# Fitting a nanobody to a helix end and its neighbouring strand

This site poses a mixed chemical problem: acidic and basic side chains surround a tyrosine and a stretch of accessible backbone, where a helix turns into a strand. A binder must cover that surface while satisfying the polar groups it takes away from water. The target is a thiamine-binding protein domain-containing protein from Thermotogota, possibly just one domain of it.

Target sequence: MPKVTVSIKVIPAVEDGRLHEVIDRAIEKISSWGMKYEVGPSNTTVEGEFEEIMDRVKELVRYLEQFAKRFVLQLDIDYKVGGITIEEKVSKYR

Starting nanobody: EVQLVESGGGLVQAGGSLRLSCVASGIILGDSNNAWYRQPPGNERDWVATIRGDKIFYADSVKGRFTVSRDNAKNTLYLQMNSLEPEDTATYYCWDNKNDIWGQGTLVTVSS

Here is the predicted structure of the unmutated complex.
Amino acid sequence: MPKVTVSIKVIPAVEDGRLHEVIDRAIEKISSWGMKYEVGPSNTTVEGEFEEIMDRVKELVRYLEQFAKRFVLQLDIDYKVGGITIEEKVSKYR
Amino acid sequence: EVQLVESGGGLVQAGGSLRLSCVASGIILGDSNNAWYRQPPGNERDWVATIRGDKIFYADSVKGRFTVSRDNAKNTLYLQMNSLEPEDTATYYCWDNKNDIWGQGTLVTVSS
Repeated sequence: MPKVTVSIKVIPAVEDGRLHEVIDRAIEKISSWGMKYEVGPSNTTVEGEFEEIMDRVKELVRYLEQFAKRFVLQLDIDYKVGGITIEEKVSKYR
Repeated sequence: EVQLVESGGGLVQAGGSLRLSCVASGIILGDSNNAWYRQPPGNERDWVATIRGDKIFYADSVKGRFTVSRDNAKNTLYLQMNSLEPEDTATYYCWDNKNDIWGQGTLVTVSS
């Protein structure tokens, strides 16, 4: 199955001082998926099979309910027939 | 050659302890995030623990019983497993995030 990338940005509607706590919880959950990931300044990018990533995103939403009553989850899905990887997207800038 | 090699698995009685090792060659574990996973017989691979920088995260089922550490000088990731239970029976794999590679696994069998 070809791999795609999904960038995940969590924007919690929480009081000052709790924003990073909720984002850290999200990154913790993403890091448990067994998929290559890269934590960036604005989001976390995951590389994997599309259907599996989307199932894990649903899991993330349910997990985040424990820490925030309301949040926005933004997804950038980079889908290419035949696959695309994080390395292909960024290797020349490094 | 780039590879991860797990060792230290075996048969142990419930309540016992084992220490697993994962030795990396061709890559540097300290440049990456690393994790342990396990696959119980006939089941999907489950996350066990992650080491990311200074932070270590554990699955709820192993908190307080398992400890992850990494020795960067030996390029080795460890999993100390205490108070083992029959449900901990699985093949244990190490994983390197940066290079997206898995070891071949080491079998842990916990008998009652």

Every structure and verdict here reflects how a computer model sees the interface, and none comes from an experiment. Residues are numbered sequentially along each chain, not by an antibody scheme. All swaps are in the binder, often in its loops CDR1, CDR2 and CDR3. Each variant is built from, and compared with, the best so far, called the working design.

## The charged edge and the helix face

What do Asn33Gln and Asp100Leu do together? In CDR1, Asn33 hydrogen-bonds to and rests on target Tyr37. In CDR3, Asp100 forms a salt bridge with target Lys3, lies against Lys36 and sits near the like-charged Glu47.

Prediction: The variant ranks lower. Gln33 keeps the old contacts, and Leu100 retains only Lys36. The binder's Thr50 gains a hydrogen bond to target Ser31, but its Trp95 loses target Lys36 and Tyr37. The missing salt bridge and looser packing may outweigh the gain.

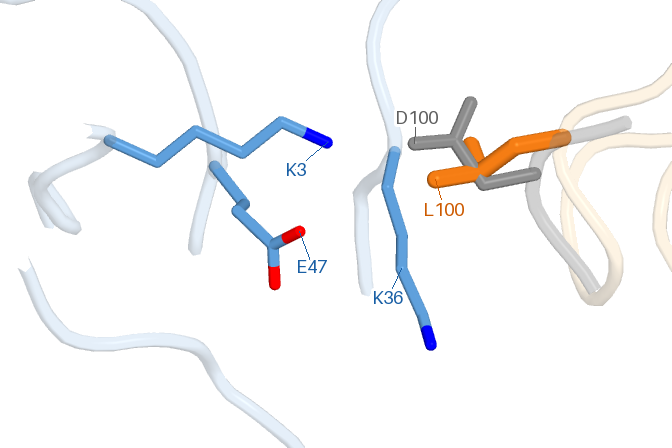
Asp100Leu is shown near target Lys3, Lys36 and Glu47, with the old side chain gray, the new one orange and target residues blue. In every panel, a dashed line is a polar contact in that particular model; the text follows the consensus of the predictions, so the two can differ.

How does CDR2 take Thr50Val and Phe57Val? Thr50 grazes target Ser31 and Tyr37, while Phe57 lies against Glu28 on the helix.

Prediction: The pair is predicted to weaken binding. Val50 only brushes Ser31, and Val57 still meets Glu28. Losing a hydroxyl or a broad ring could matter, though the contacts change too little to say.

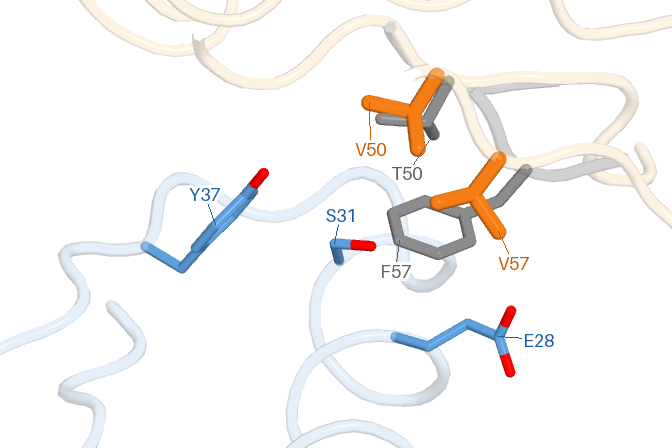
Thr50Val and Phe57Val appear with target Glu28, Ser31 and Tyr37.

## Around the target's tyrosine

What follows from Thr50Ser with Asn97Ile? Thr50 makes only glancing contacts, whereas Asn97 in CDR3 leans on target Tyr37 and hydrogen-bonds to its backbone.

Prediction: This ranks far worse, and the model cannot place the binder with confidence. Isoleucine's side chain cannot make that hydrogen bond, a plausible cause, though Ser50 may contribute.

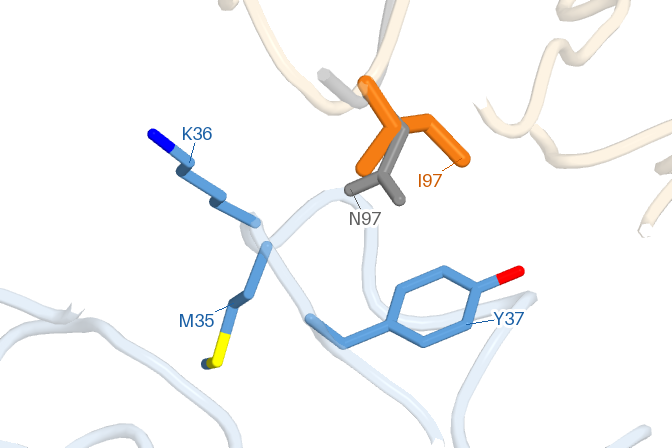
Asn97Ile is drawn beside target Met35, Lys36 and Tyr37.

What about Asn33Phe and Trp95Tyr? Asn33 bonds to target Tyr37, and Trp95 in CDR3 spans target Gly34, Met35, Lys36 and Tyr37.

Prediction: The swaps are predicted to be strongly deleterious. No reliable pose emerges. Tyrosine may cover too little of the turn, or phenylalanine may crowd its neighbours.

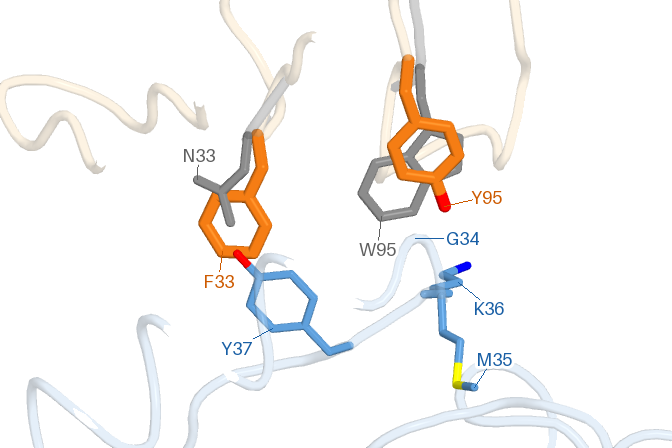
Trp95Tyr and Asn33Phe are shown with target Gly34 through Tyr37.

How do Arg52Leu and Asn97Phe compare? Arg52 in CDR2 rests on target Tyr37, as does Asn97 with its backbone hydrogen bond.

Prediction: The variant ranks much lower. Its placement is uncertain. Both new side chains are nonpolar, so they may leave polar groups on the target without partners.

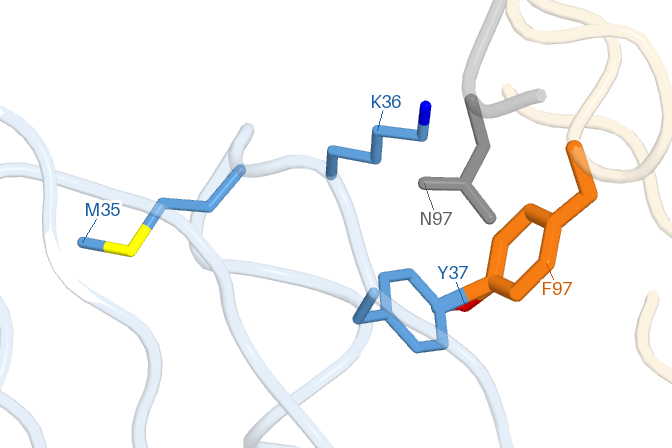
Asn97Phe appears next to target Met35, Lys36 and Tyr37.

What happens with Arg52Trp and Phe57Lys? The original residues contact target Tyr37 and Glu28, respectively.

Prediction: The combination is predicted to be neutral, so the working design stays. Trp52 hydrogen-bonds to target Tyr37 and reaches Glu28 and Ser31. Lys57 lies against Glu28 without forming a salt bridge. Both positions may be tolerant, or a gain may offset a loss.

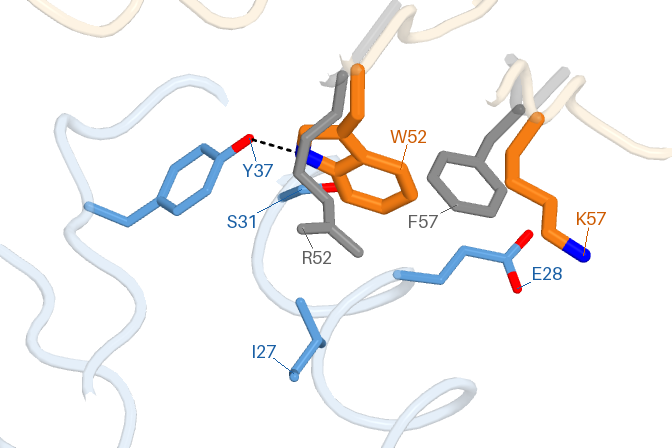
Arg52Trp and Phe57Lys are drawn with target Ile27, Glu28, Ser31 and Tyr37.

How does CDR3 respond to Asn97Val and Asp100Tyr? Asn97 holds the backbone of target Tyr37, and Asp100 pairs with target Lys3.

Prediction: This variant is far inferior by the score. The model settles on no dependable arrangement, perhaps because the loop gives up its hydrogen bond and its salt bridge together.

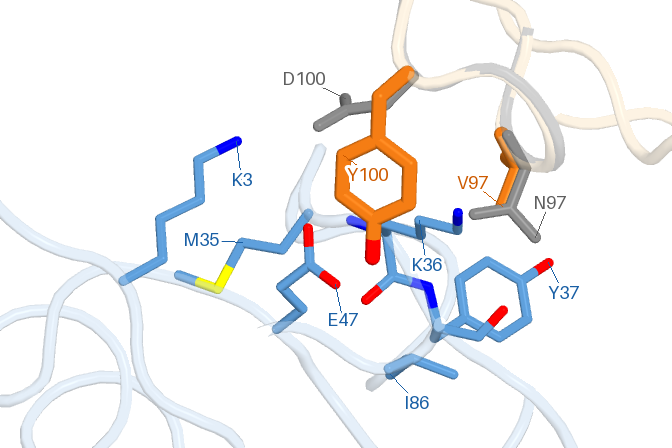
Asp100Tyr and Asn97Val are laid onto the earlier design's pose near target Lys3, Lys36, Tyr37 and Glu47.

What is the effect of Asn33Leu and Trp95Asn? Asn33 meets target Tyr37, and Trp95 covers the stretch from Gly34 to that tyrosine.

Prediction: Binding is predicted to weaken greatly. The pose is unresolved. Asparagine offers much less surface than tryptophan, a likely cost that cannot be separated from the effect of Leu33.

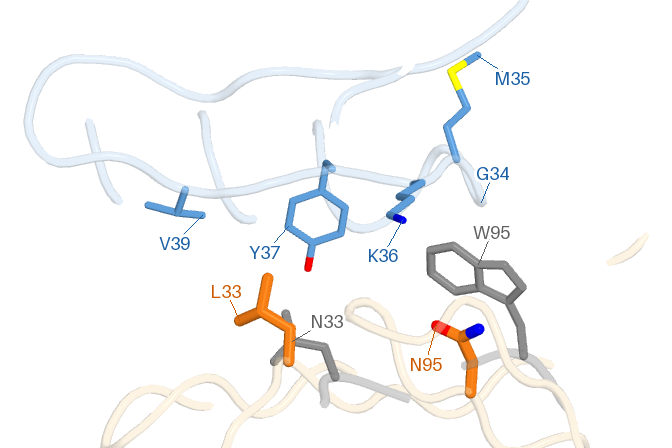
Trp95Asn and Asn33Leu are shown with target Gly34 through Tyr37, and Val39.

## CDR2 and the loops beside it

What do Asp31Ile and Arg52His bring? Asp31 in CDR1 has no lasting target contact, and Arg52 rests on target Tyr37.

Prediction: The variant ranks higher and becomes the working design, carrying both swaps forward. His52 lies against target Tyr37 and hydrogen-bonds to it, while Asn33 gives up its own bond there. Thr50 settles against target Ser31, and Ile31 stays out of contact. A compact polar ring may suit the tyrosine, but Trp52 also bonded to it without a net gain, and Ile31 could help indirectly.

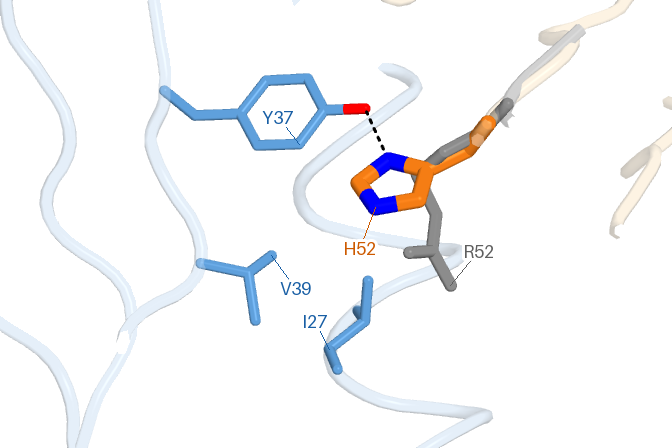
Arg52His appears with target Ile27, Tyr37 and Val39.

How do Ile56Thr and Lys98Arg fare? Ile56 in CDR2 makes no steady contact, and Lys98 in CDR3 hydrogen-bonds through its backbone to target Lys36.

Prediction: They rank far worse. Arg98 keeps the bond but comes near the target's Arg94. His52 gains target Val39, while the framework's Tyr37 and Trp102 lose packing against target Ser32 and Gly34, respectively. Repulsion between the arginines may shift the binder, although Thr56 could also alter its loop.

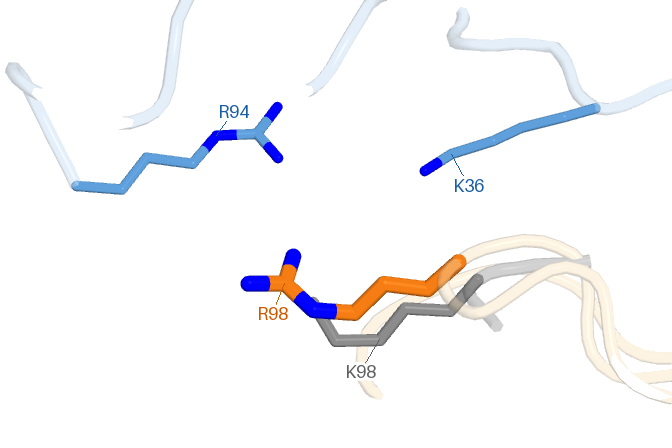
Lys98Arg is drawn with target Lys36 and Arg94.

What comes of Thr50Val and Lys55Arg? Thr50 now touches target Ser31 and hydrogen-bonds to its backbone, and Lys55 forms a salt bridge with target Asp24.

Prediction: The pair is predicted to be highly deleterious. No trustworthy pose is found. Valine has threonine's shape without its hydroxyl, so the lost bond is a reasonable suspect. Arginine keeps the charge but might fit differently.

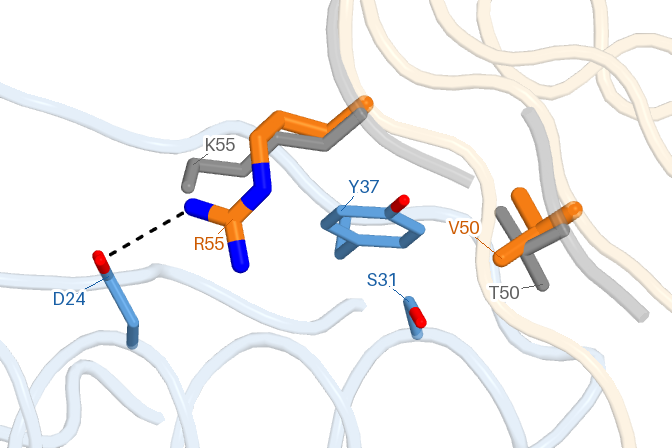
Thr50Val and Lys55Arg are shown near target Asp24, Ser31 and Tyr37.

## Helix contacts paired with CDR3

What results from Phe57Leu and Asn97Asp? Phe57 covers target Glu28, and Asn97 bonds to the backbone of target Tyr37.

Prediction: The variant falls far down the ranking. Its docking is uncertain. Aspartate matches asparagine in size but is charged and cannot normally donate a hydrogen bond, which suggests that the amide matters. Leu57 remains another possible cause.

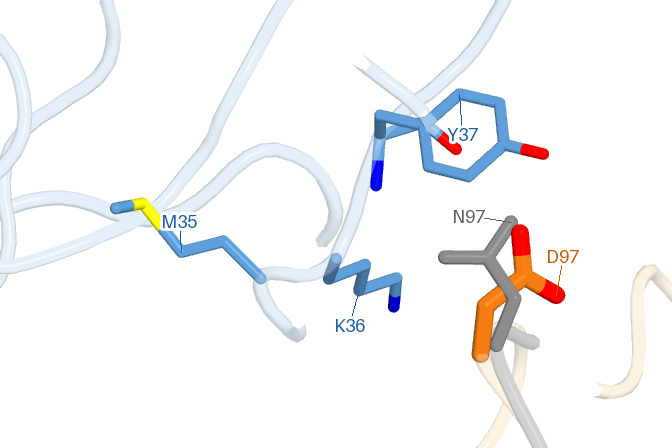
Asn97Asp is laid onto the earlier design's pose beside target Met35, Lys36 and Tyr37.

What about Phe57Asn with Trp95Leu? These aromatic residues lie on target Glu28 and on the Gly34 to Tyr37 stretch, respectively.

Prediction: Much weaker binding is predicted. The model offers no firm placement. Both side chains shrink, and leucine probably cannot reproduce tryptophan's flat cover over the turn.

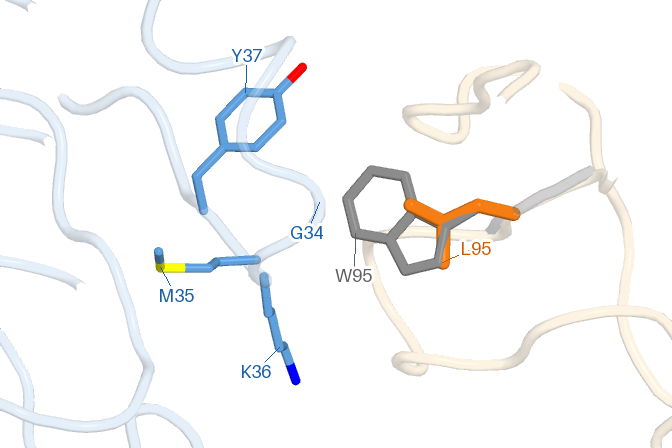
Trp95Leu is laid onto the earlier design's pose with target Gly34 through Tyr37.

How do Thr50Asp and Asp100Asn behave? Thr50 bonds to the backbone of target Ser31, and Asp100 sits among target Lys3, Lys36 and Glu47.

Prediction: This ranks much worse, with no convincing pose. Asp50 may bury a charge against the helix, while neutral Asn100 cannot keep the salt bridge.

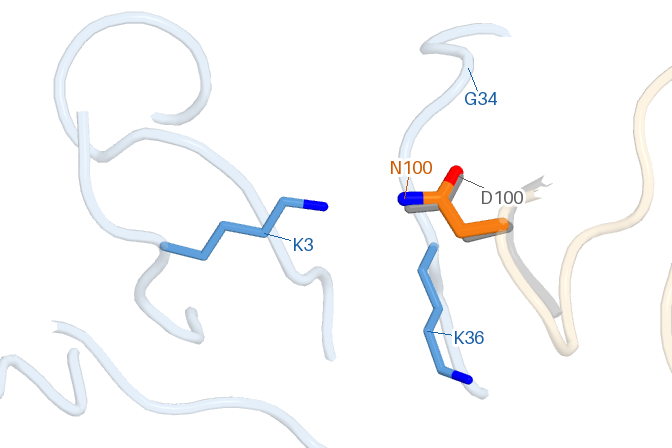
Asp100Asn appears with target Lys3, Gly34 and Lys36.

What changes with Phe57Tyr and Asp100Gly? Phe57 touches target Glu28, and Asp100 pairs with target Lys3.

Prediction: By the score, the variant is greatly inferior. Tyr57 still touches Glu28, but Gly100 makes no steady contact and Trp95 loses target Tyr37. New hydrogen bonds, from Asn33 to target Tyr37 and from the binder's Tyr37 to the target's Ser31 backbone, evidently do not compensate. Glycine may loosen CDR3 as well as removing the salt bridge.

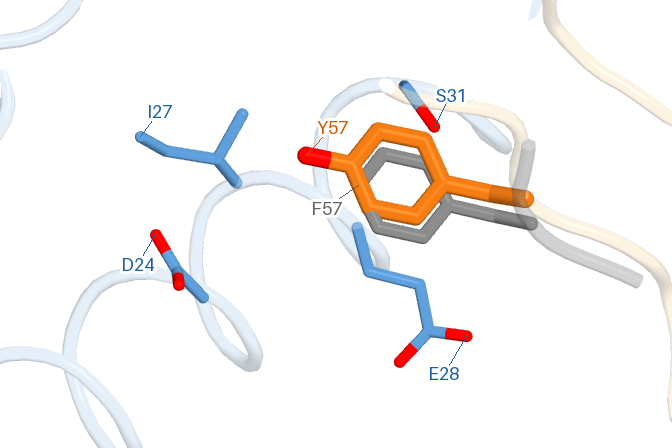
Phe57Tyr is drawn with target Asp24, Ile27, Glu28 and Ser31.

## CDR1 and CDR3 along the strand

What do Gly30Ser and Asn33Pro do to CDR1? Gly30 has no steady target contact, and Asn33 by now only skims target Tyr37.

Prediction: The pair is predicted to be beneficial, and both swaps join the working design. Pro33 rests on target Tyr37, His52 reaches Val39, and Asn97 adds contact with Lys36. Ser30 stays out of contact. Proline often stacks well on aromatic rings, and either swap could stiffen the loop, so the credit cannot be divided.

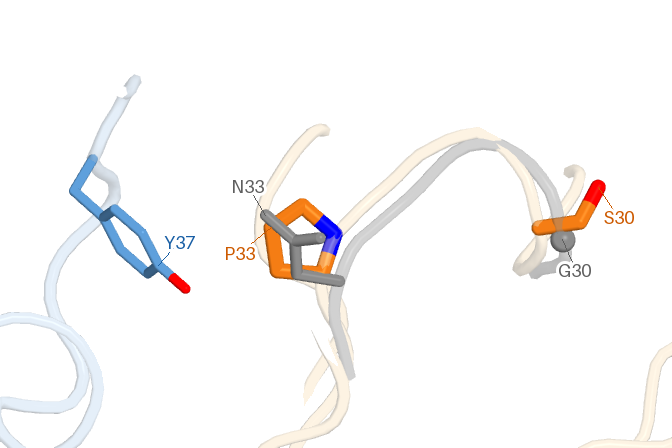
Asn33Pro and Gly30Ser are shown with target Tyr37.

How do Asn97Trp and Asp100Glu compare? Asn97 touches target Lys36 and Tyr37 and bonds to the latter's backbone. Asp100 pairs with Lys3, near Glu47.

Prediction: The variant ranks far lower. Its position on the target is unclear. Glutamate preserves the charge, so bulky Trp97 is the likelier problem, though glutamate's extra length may also count.

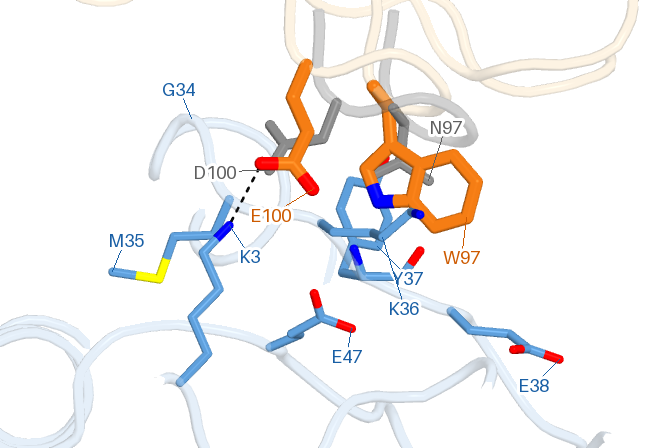
Asn97Trp and Asp100Glu appear with target Lys3, Gly34 through Glu38, and Glu47.

What if Asp100Glu accompanies Asn97His instead? The starting contacts are the same: Asn97 on the target's strand and Asp100 at its Lys3.

Prediction: These swaps are predicted to weaken binding substantially. Glu100 keeps the salt bridge and touches target Lys36, still near Glu47. His97 stays against target Tyr37 but bonds to the backbone of Met35 instead. Trp95 loses target Lys36 and Tyr37, and the binder's Tyr37 loses packing on Gly34. The polar contacts seem to survive at the expense of the surrounding fit.

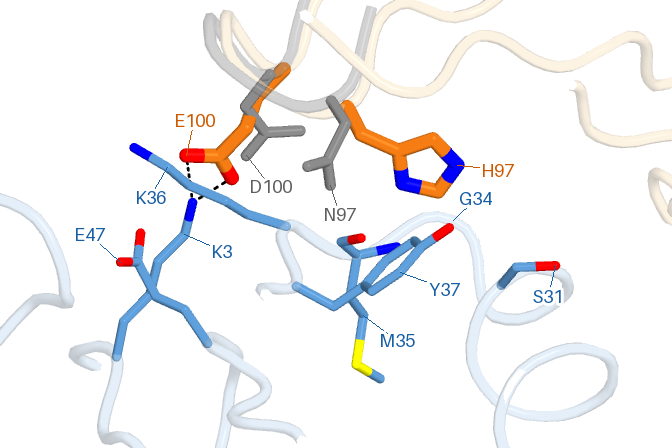
Asn97His and Asp100Glu are drawn with target Lys3, Ser31, Gly34 through Tyr37, and Glu47.

## The whole interface

The best design carries Gly30Ser, Asp31Ile, Asn33Pro and Arg52His. It ranks far higher than the starting nanobody, and its predicted interface is confident.

Final sequence: EVQLVESGGGLVQAGGSLRLSCVASGIILSISPNAWYRQPPGNERDWVATIHGDKIFYADSVKGRFTVSRDNAKNTLYLQMNSLEPEDTATYYCWDNKNDIWGQGTLVTVSS

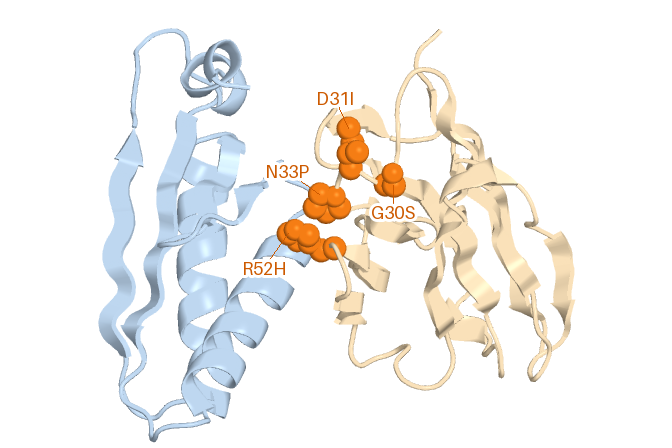
The final complex shows the target in pale blue, the binder in pale orange and the side chains changed from the start as orange spheres.

## What this target wants from a binder

The predictions favor a broad tryptophan at binder position 95 over the target's turn, a small amide at 97 for the backbone of target Tyr37, and a short acid at 100 for target Lys3. Every variant altering these positions ranks lower, though always with a second swap present. Around the target's tyrosine ring, they favor compact rings, Pro33 and His52, each adopted alongside a CDR1 swap that makes no steady contact.

On the helix, the favored design offers Thr50's hydroxyl to target Ser31, Lys55's charge to Asp24 and Phe57's ring to Glu28, although position 57 may tolerate lysine. The framework's Tyr37, Trp47 and Trp102 cover target Ser32 and Gly34, with that tyrosine hydrogen-bonding to their backbone.

The predictions argue against shrinking Trp95, replacing Asn97 even with a close relative, removing the hydroxyl at 50 or the charge at 100, and bringing an arginine at 98 near target Arg94.